Biochemist: The target is a STAS domain-containing protein from Nitrospirota: MLKITTETDPGRTRITLEGKLAGPWVNELARCWQAAAAQSPNSVQVNLASVTFIDEEGKALLMEMYRSGVELVANGCMNRCVIEKIIASVEERKR

The starting nanobody, numbered sequentially along its chain, is: QVQLQESGGGLVQAGESLRLSCAASGGTDRIDYLGWFRQAPGKEREFVASISWLTGRTYAMDFVKGRFTISRDNSKNTLYLQMNSLKPEDTAVYYCAAQVRPGPFNPAEFYDYWGQGTQVTVSS

Structure prediction before any mutation:
Amino acid sequence: MLKITTETDPGRTRITLEGKLAGPWVNELARCWQAAAAQSPNSVQVNLASVTFIDEEGKALLMEMYRSGVELVANGCMNRCVIEKIIASVEERKR
Amino acid sequence: QVQLQESGGGLVQAGESLRLSCAASGGTDRIDYLGWFRQAPGKEREFVASISWLTGRTYAMDFVKGRFTISRDNSKNTLYLQMNSLKPEDTAVYYCAAQVRPGPFNPAEFYDYWGQGTQVTVSS
């Protein structure tokens, strides 16, 4: 189960995730992001601080979102490690 | 050096269908998004739909949802746009475009490579 909360300000959208980013909920995040990007393509943030699990499709979607300019925010060692691996992968591609 | 070649445009009557194709070659392993834009006379180029080459996920504007379907072939070398229930307001030059750098999936300024465009004309 994943709870998705969207807060839209002028020129910025914040998406907060709580629970497990897995299974059908990865598709729900993708739909929320598409709507947010239509309003604020360069100013989308995803907060992962309350995410307890991310499956492989979820990690792939987060990588896609990061490459698209989405800011990823997390606390906790596990979610920080996922974000740091995504960032490192993008920076190696830029070399 | 991604190279893009569109085909499938033409003149059709309202309510008919067309299928556009875009053949991609040259460095396609670097593509983040491959998509379709359109530009009607006197208007700015506008995003229609795209596919993430990484995830296979598709993104489309609301005005085409239910009528247009974006897809790719199994080899990941060809992008399609199936356009059903065409309306005169769909008349435009349709461009295939590729994004190979970090950036959002919908603004045209983040797409690095463009095809020549194919004309779609829908008469009443």

Structural biologist: All structures and binding effects here are computed predictions, not measurements.

Biochemist: In the nanobody's CDR3, G103 hydrogen-bonds through its backbone to target R67 and S68. What does G103H do?

Structural biologist: Computed binding goes down. The histidine rests against target W33, but those hydrogen bonds disappear, suggesting that the loop sits differently without glycine.

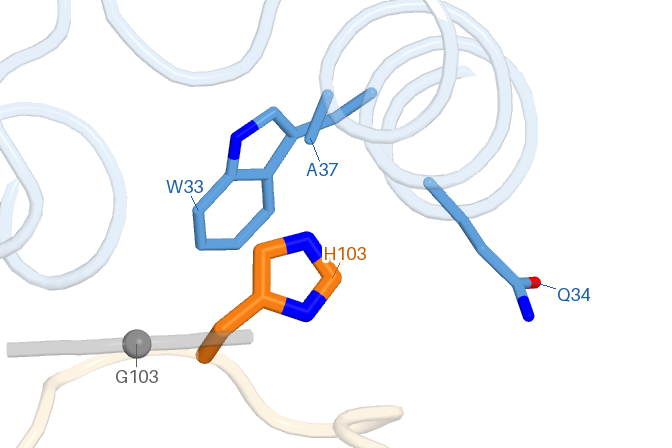
G103H near target W33, Q34 and A37, with the old side chain gray, the new one orange and target residues blue. These views use one predicted model apiece and draw its polar contacts as dashes; the text follows the consensus of the predictions, so the two can differ.

Biochemist: S52 in CDR2 touches and hydrogen-bonds to target E64. What about S52R?

Structural biologist: Computed binding goes down sharply, and no reliable pose emerges. The charge looks complementary, but arginine is probably too large here.

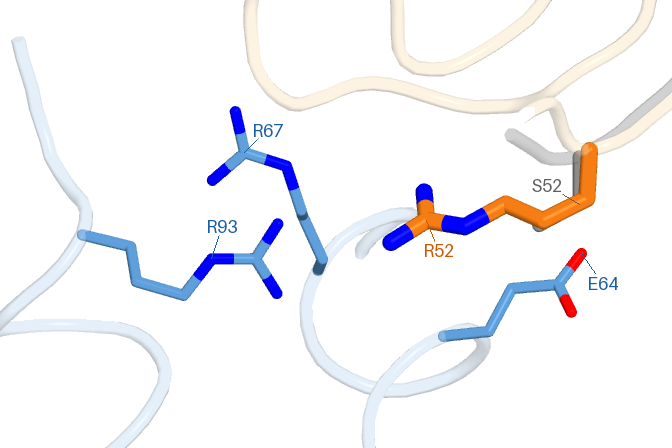
S52R with target E64, R67 and R93.

Biochemist: Next is P104E, at a CDR3 proline lying against target P41.

Structural biologist: That sends computed binding down. Glutamate keeps the P41 contact and hydrogen-bonds to the backbone of target N42, but binder P107 leaves P41. Proline's rigidity may be worth more than the added bond.

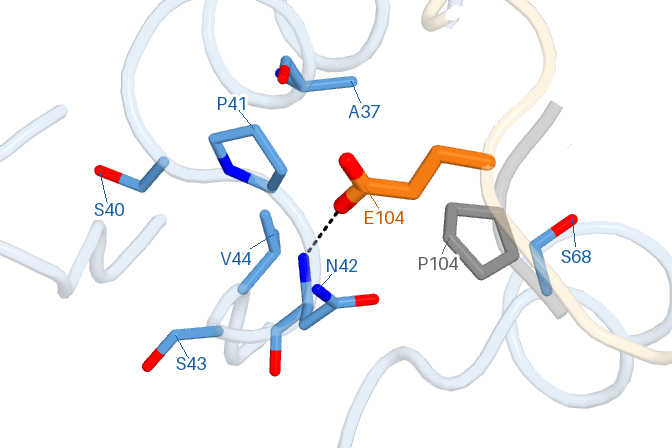
P104E with nearby target residues, including P41 and N42.

Biochemist: And P102E? That CDR3 proline rests on target R67.

Structural biologist: Computed binding goes far down, with no trustworthy pose. A possible salt bridge apparently cannot replace the shape proline gives the loop.

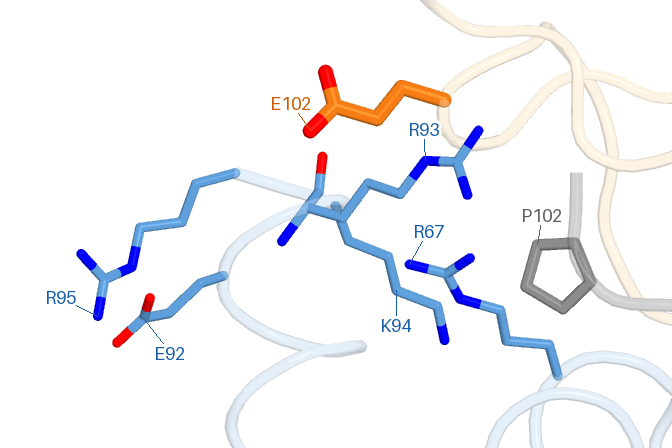
P102E laid onto the template's pose, near target R67 and R93.

Biochemist: G103A adds just a methyl to the glycine that bonds with target R67 and S68. What happens?

Structural biologist: Computed binding goes down steeply, and the pose becomes uncertain. Since the bulkier histidine costs less, backbone geometry seems a better explanation than size alone.

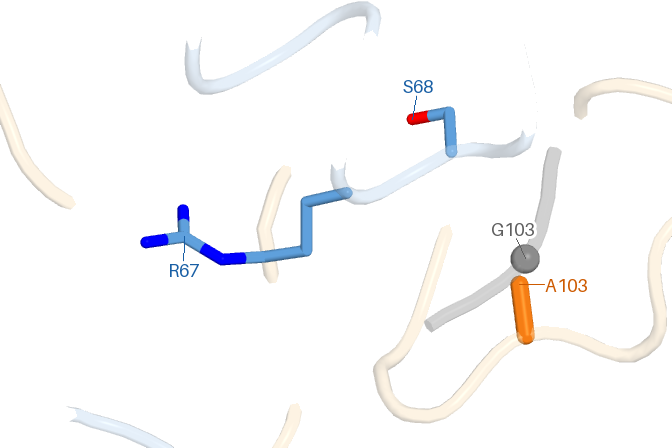
G103A with target R67 and S68.

Biochemist: In CDR3, N106 hydrogen-bonds to the backbone of target A37, and P107 touches target P41. How does N106D + P107N fare?

Structural biologist: Computed binding goes up, and this variant becomes the template. D106 contacts and hydrogen-bonds to target Q34, while N107 has no lasting contact. Binder R57 gains contact with target L61 and E64, although binder Y33 and S52 lose hydrogen bonds. The shifted fit may help, but neither substitution can be credited alone.

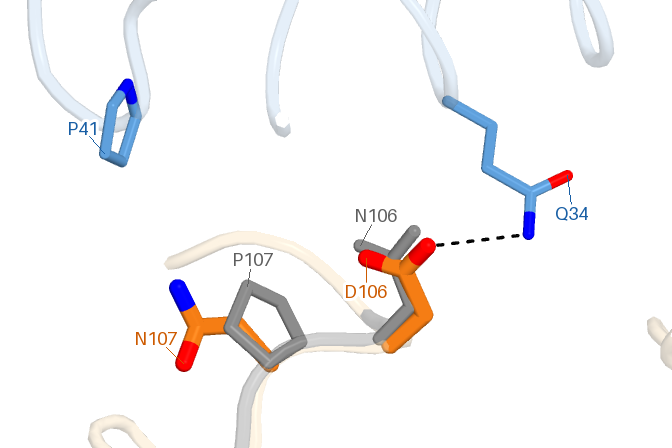
N106D + P107N with target Q34 and P41, the old binder laid onto the new pose.

Biochemist: In that template, F110 of CDR3 leans on target P41. What comes of F110L?

Structural biologist: Up goes computed binding, so the template takes L110. Leucine makes no persistent target contact, but binder Y33 settles against target E64 again. The benefit may be indirect, through how the loop sits.

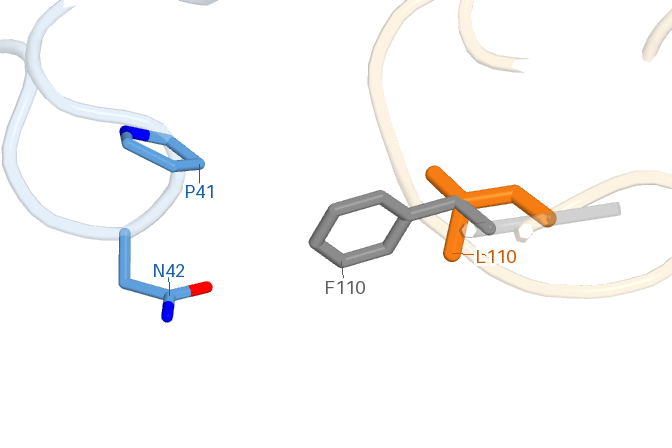
F110L with target P41 and N42.

Biochemist: T55 in CDR2 lies against target A60 and E64, hydrogen-bonding to the latter. What about T55D?

Structural biologist: Computed binding goes down heavily, leaving no dependable pose. Swapping a hydroxyl donor for a carboxylate probably repels E64.

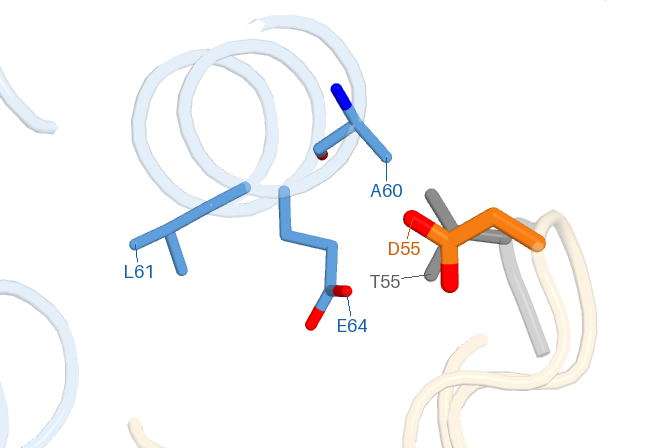
T55D laid onto the template's pose, near target A60, L61 and E64.

Biochemist: D32 in CDR1 forms a salt bridge with target R67. What does D32N do?

Structural biologist: It takes computed binding far down. Asparagine still touches and hydrogen-bonds to R67, so the missing charge is the likely cause.

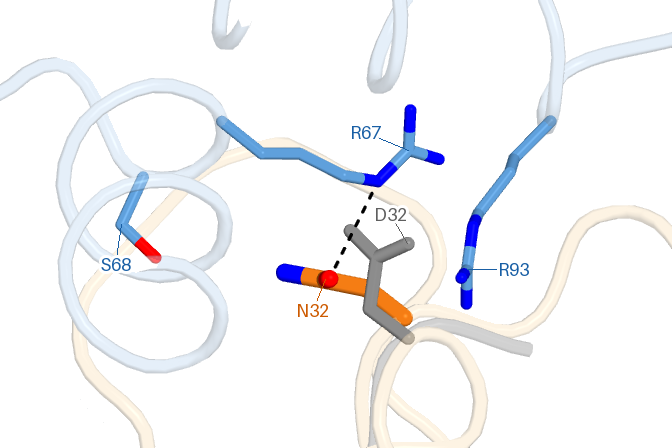
D32N with target R67, S68 and R93.

Biochemist: And D32T, at the same salt bridge?

Structural biologist: Again computed binding goes down sharply. Threonine merely rests against target R67. Both neutral replacements point to a need for negative charge.

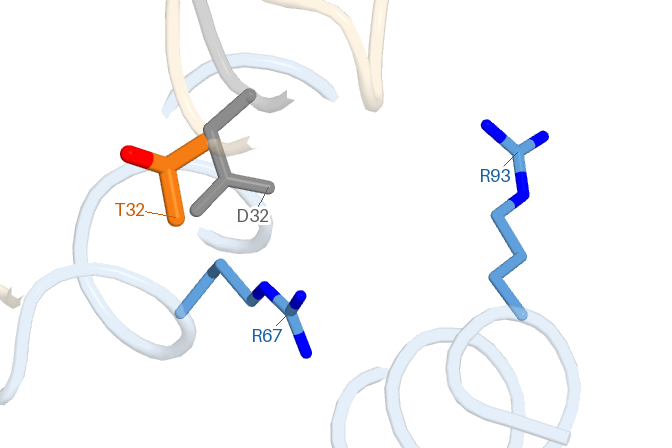
D32T with target R67 and R93.

Biochemist: W53 in CDR2 only grazes target R93. How does W53L turn out?

Structural biologist: Computed binding goes up, and L53 joins the template. Leucine brushes R93 just as lightly, so the contacts don't explain the gain.

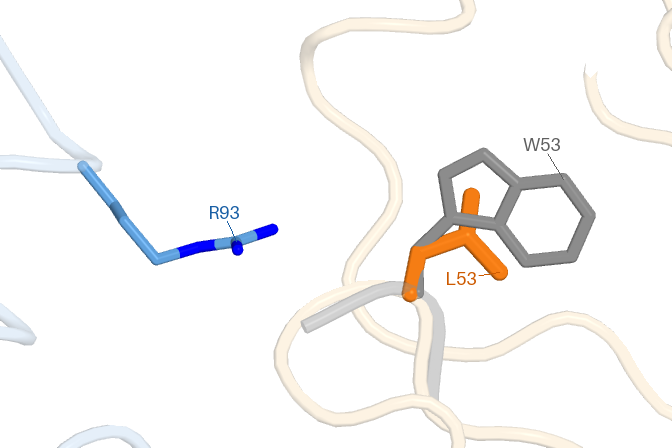
W53L with target R93.

Biochemist: R30 in CDR1 has no stable target contact, while D106 touches target Q34 and bonds to it through the backbone. What about R30S + D106N?

Structural biologist: Computed binding goes down a long way. S30 stays clear, and N106 returns to the backbone of target A37. Binder D32 gains a salt bridge with target R93, but binder L54 loses target R67 and R93. Leaving Q34 may matter, though R30S could contribute.

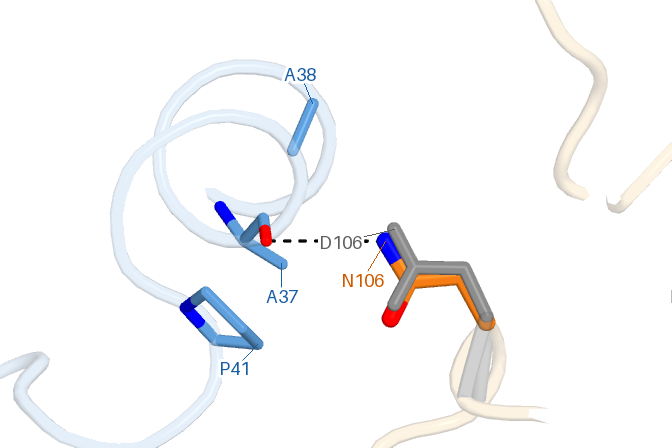
D106N with target A37, A38 and P41, the old binder laid onto the new pose.

Biochemist: Y59 in CDR2 contacts target A30 and E64 and hydrogen-bonds to E64. What happens with Y59R?

Structural biologist: Computed binding goes far down, without a credible pose. Positive charge seems a poor substitute for a ring that fills space and positions a hydroxyl.

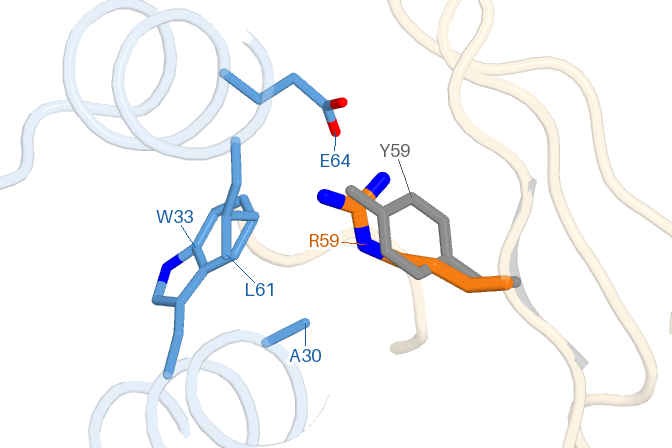
Y59R laid onto the template's pose, near target A30, W33, L61 and E64.

Biochemist: F105 in CDR3 nestles against target W33 and Q34, with a backbone hydrogen bond to Q34. And F105H?

Structural biologist: Computed binding goes down. Histidine still contacts and bonds to Q34 but loses W33, which probably prefers the larger, less polar ring.

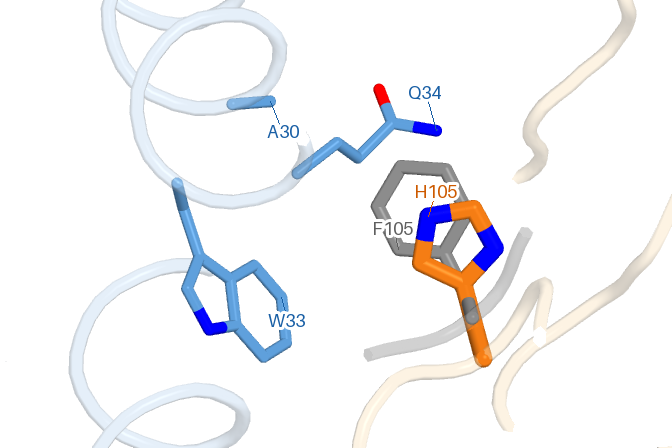
F105H with target A30, W33 and Q34.

Biochemist: Now G103A + D106L. In the template, their backbones hydrogen-bond to target S68 and Q34, respectively.

Structural biologist: The pair drives computed binding steeply down. A103 bonds to the backbone of target R67, L106 moves to target A37 and A38, and binder R57 loses its salt bridge with target E57. G103A was already costly alone, so leucine's share is unclear.

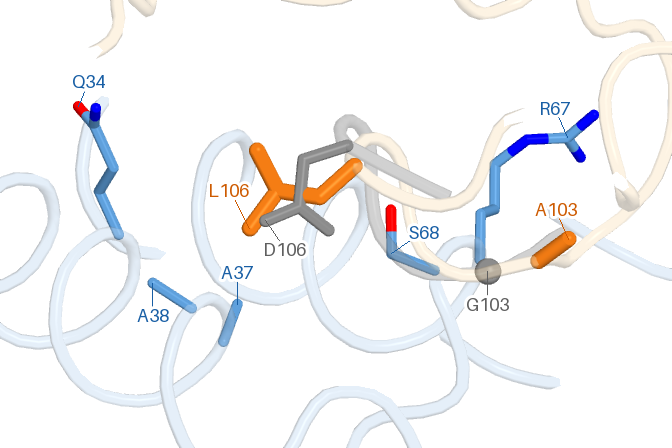
G103A + D106L with target Q34, A37, A38, R67 and S68, the old binder laid onto the new pose.

Biochemist: Y33 in CDR1 lies against target E64 and hydrogen-bonds to it. What does Y33K do?

Structural biologist: Computed binding goes down sharply. Lysine finds no steady partner, binder Y59 loses target E64, and binder F105 loses target W33. The tyrosine probably supports the surrounding contacts too.

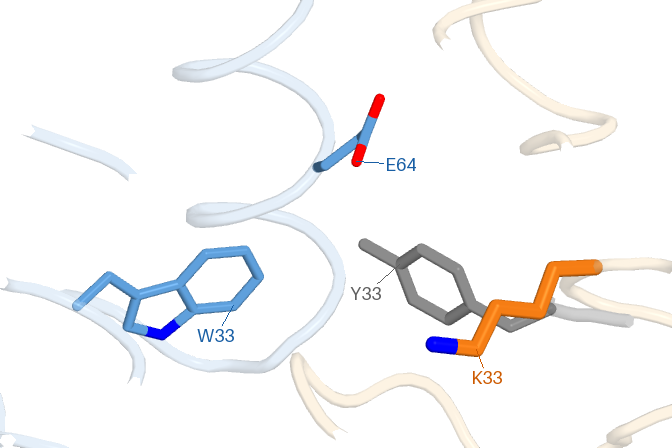
Y33K with target W33 and E64.

Biochemist: What about D106Y alone, at the aspartate touching target Q34?

Structural biologist: It sends computed binding far down. Tyrosine reaches target A37 and bonds to the backbone of target P41, while binder L54 loses target R67 and R93. Every replacement of D106 gives up its Q34 contact, suggesting that aspartate helps set the pose.

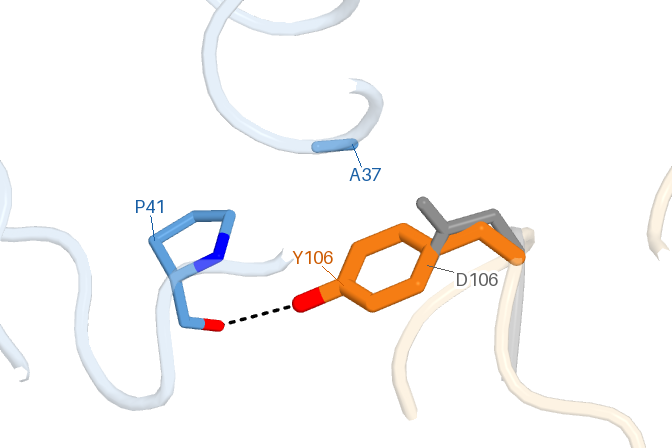
D106Y with target A37 and P41, the old binder laid onto the new pose.

Biochemist: And Y33E, at the tyrosine bonded to target E64?

Structural biologist: Computed binding goes down heavily, with no convincing pose. Repulsion from E64 is plausible, but lysine is costly too, so losing the ring and hydroxyl is the likely common cause.

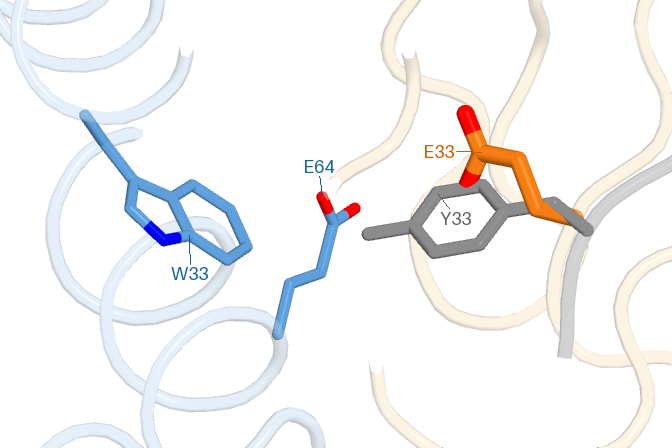
Y33E with target W33 and E64.

Biochemist: What about G103S, where the glycine's backbone bonds to target S68?

Structural biologist: Computed binding goes down by a wide margin. Serine only skims target R67 and S68, and binder R57 loses its salt bridge with target E57. As with histidine and alanine, the loop probably misses glycine's backbone freedom.

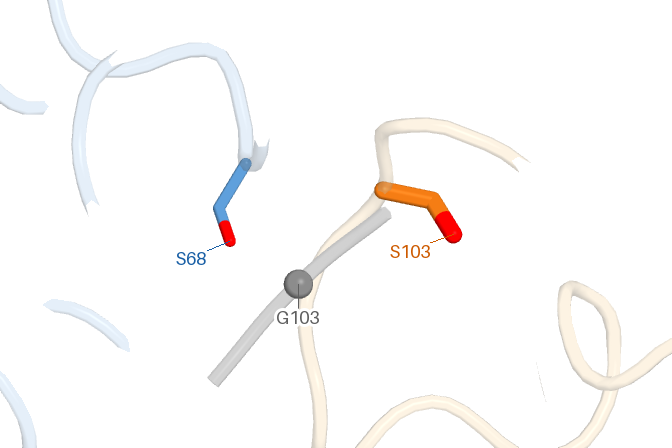
G103S with target S68.

Biochemist: Which design comes out best overall?

Structural biologist: The template carrying W53L + N106D + P107N + F110L. Its computed binding is far above the start's, and its interface is confidently predicted: QVQLQESGGGLVQAGESLRLSCAASGGTDRIDYLGWFRQAPGKEREFVASISLLTGRTYAMDFVKGRFTISRDNSKNTLYLQMNSLKPEDTAVYYCAAQVRPGPFDNAELYDYWGQGTQVTVSS

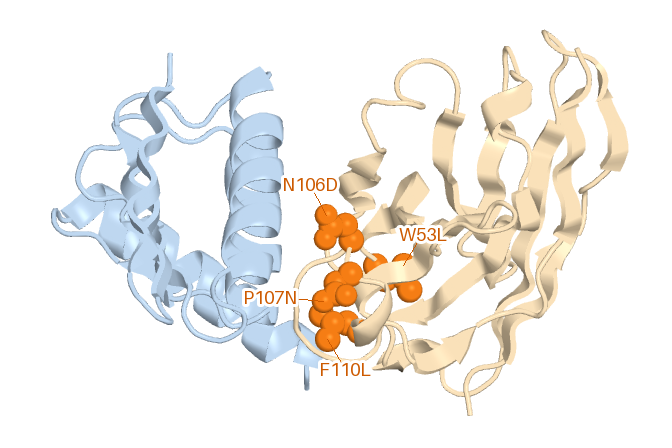
The final complex, with the target pale blue, the binder pale orange and side chains that differ from the start as orange spheres.

Biochemist: So what does this target want from a binder?

Structural biologist: The predictions favor surrounding target E64 with neutral hydrogen-bond donors, namely tyrosines at binder 33 and 59 and threonine at 55, with a small serine at 52. Binder R57 adds salt bridges to target E57 and E64, and L54 lies against target M63, although neither is varied. Target R67 calls for negative charge at binder 32.

In CDR3, they favor P102, G103 and P104, probably for loop shape, phenylalanine at 105 against target W33, and aspartate at 106 beside target Q34, introduced together with N107. Leucine does better than the original aromatics at peripheral binder positions 53 and 110.

They argue against any side chain at binder 103, neutralizing D32, or swapping the neutral residues around target E64 for charged ones, even when the charge looks complementary.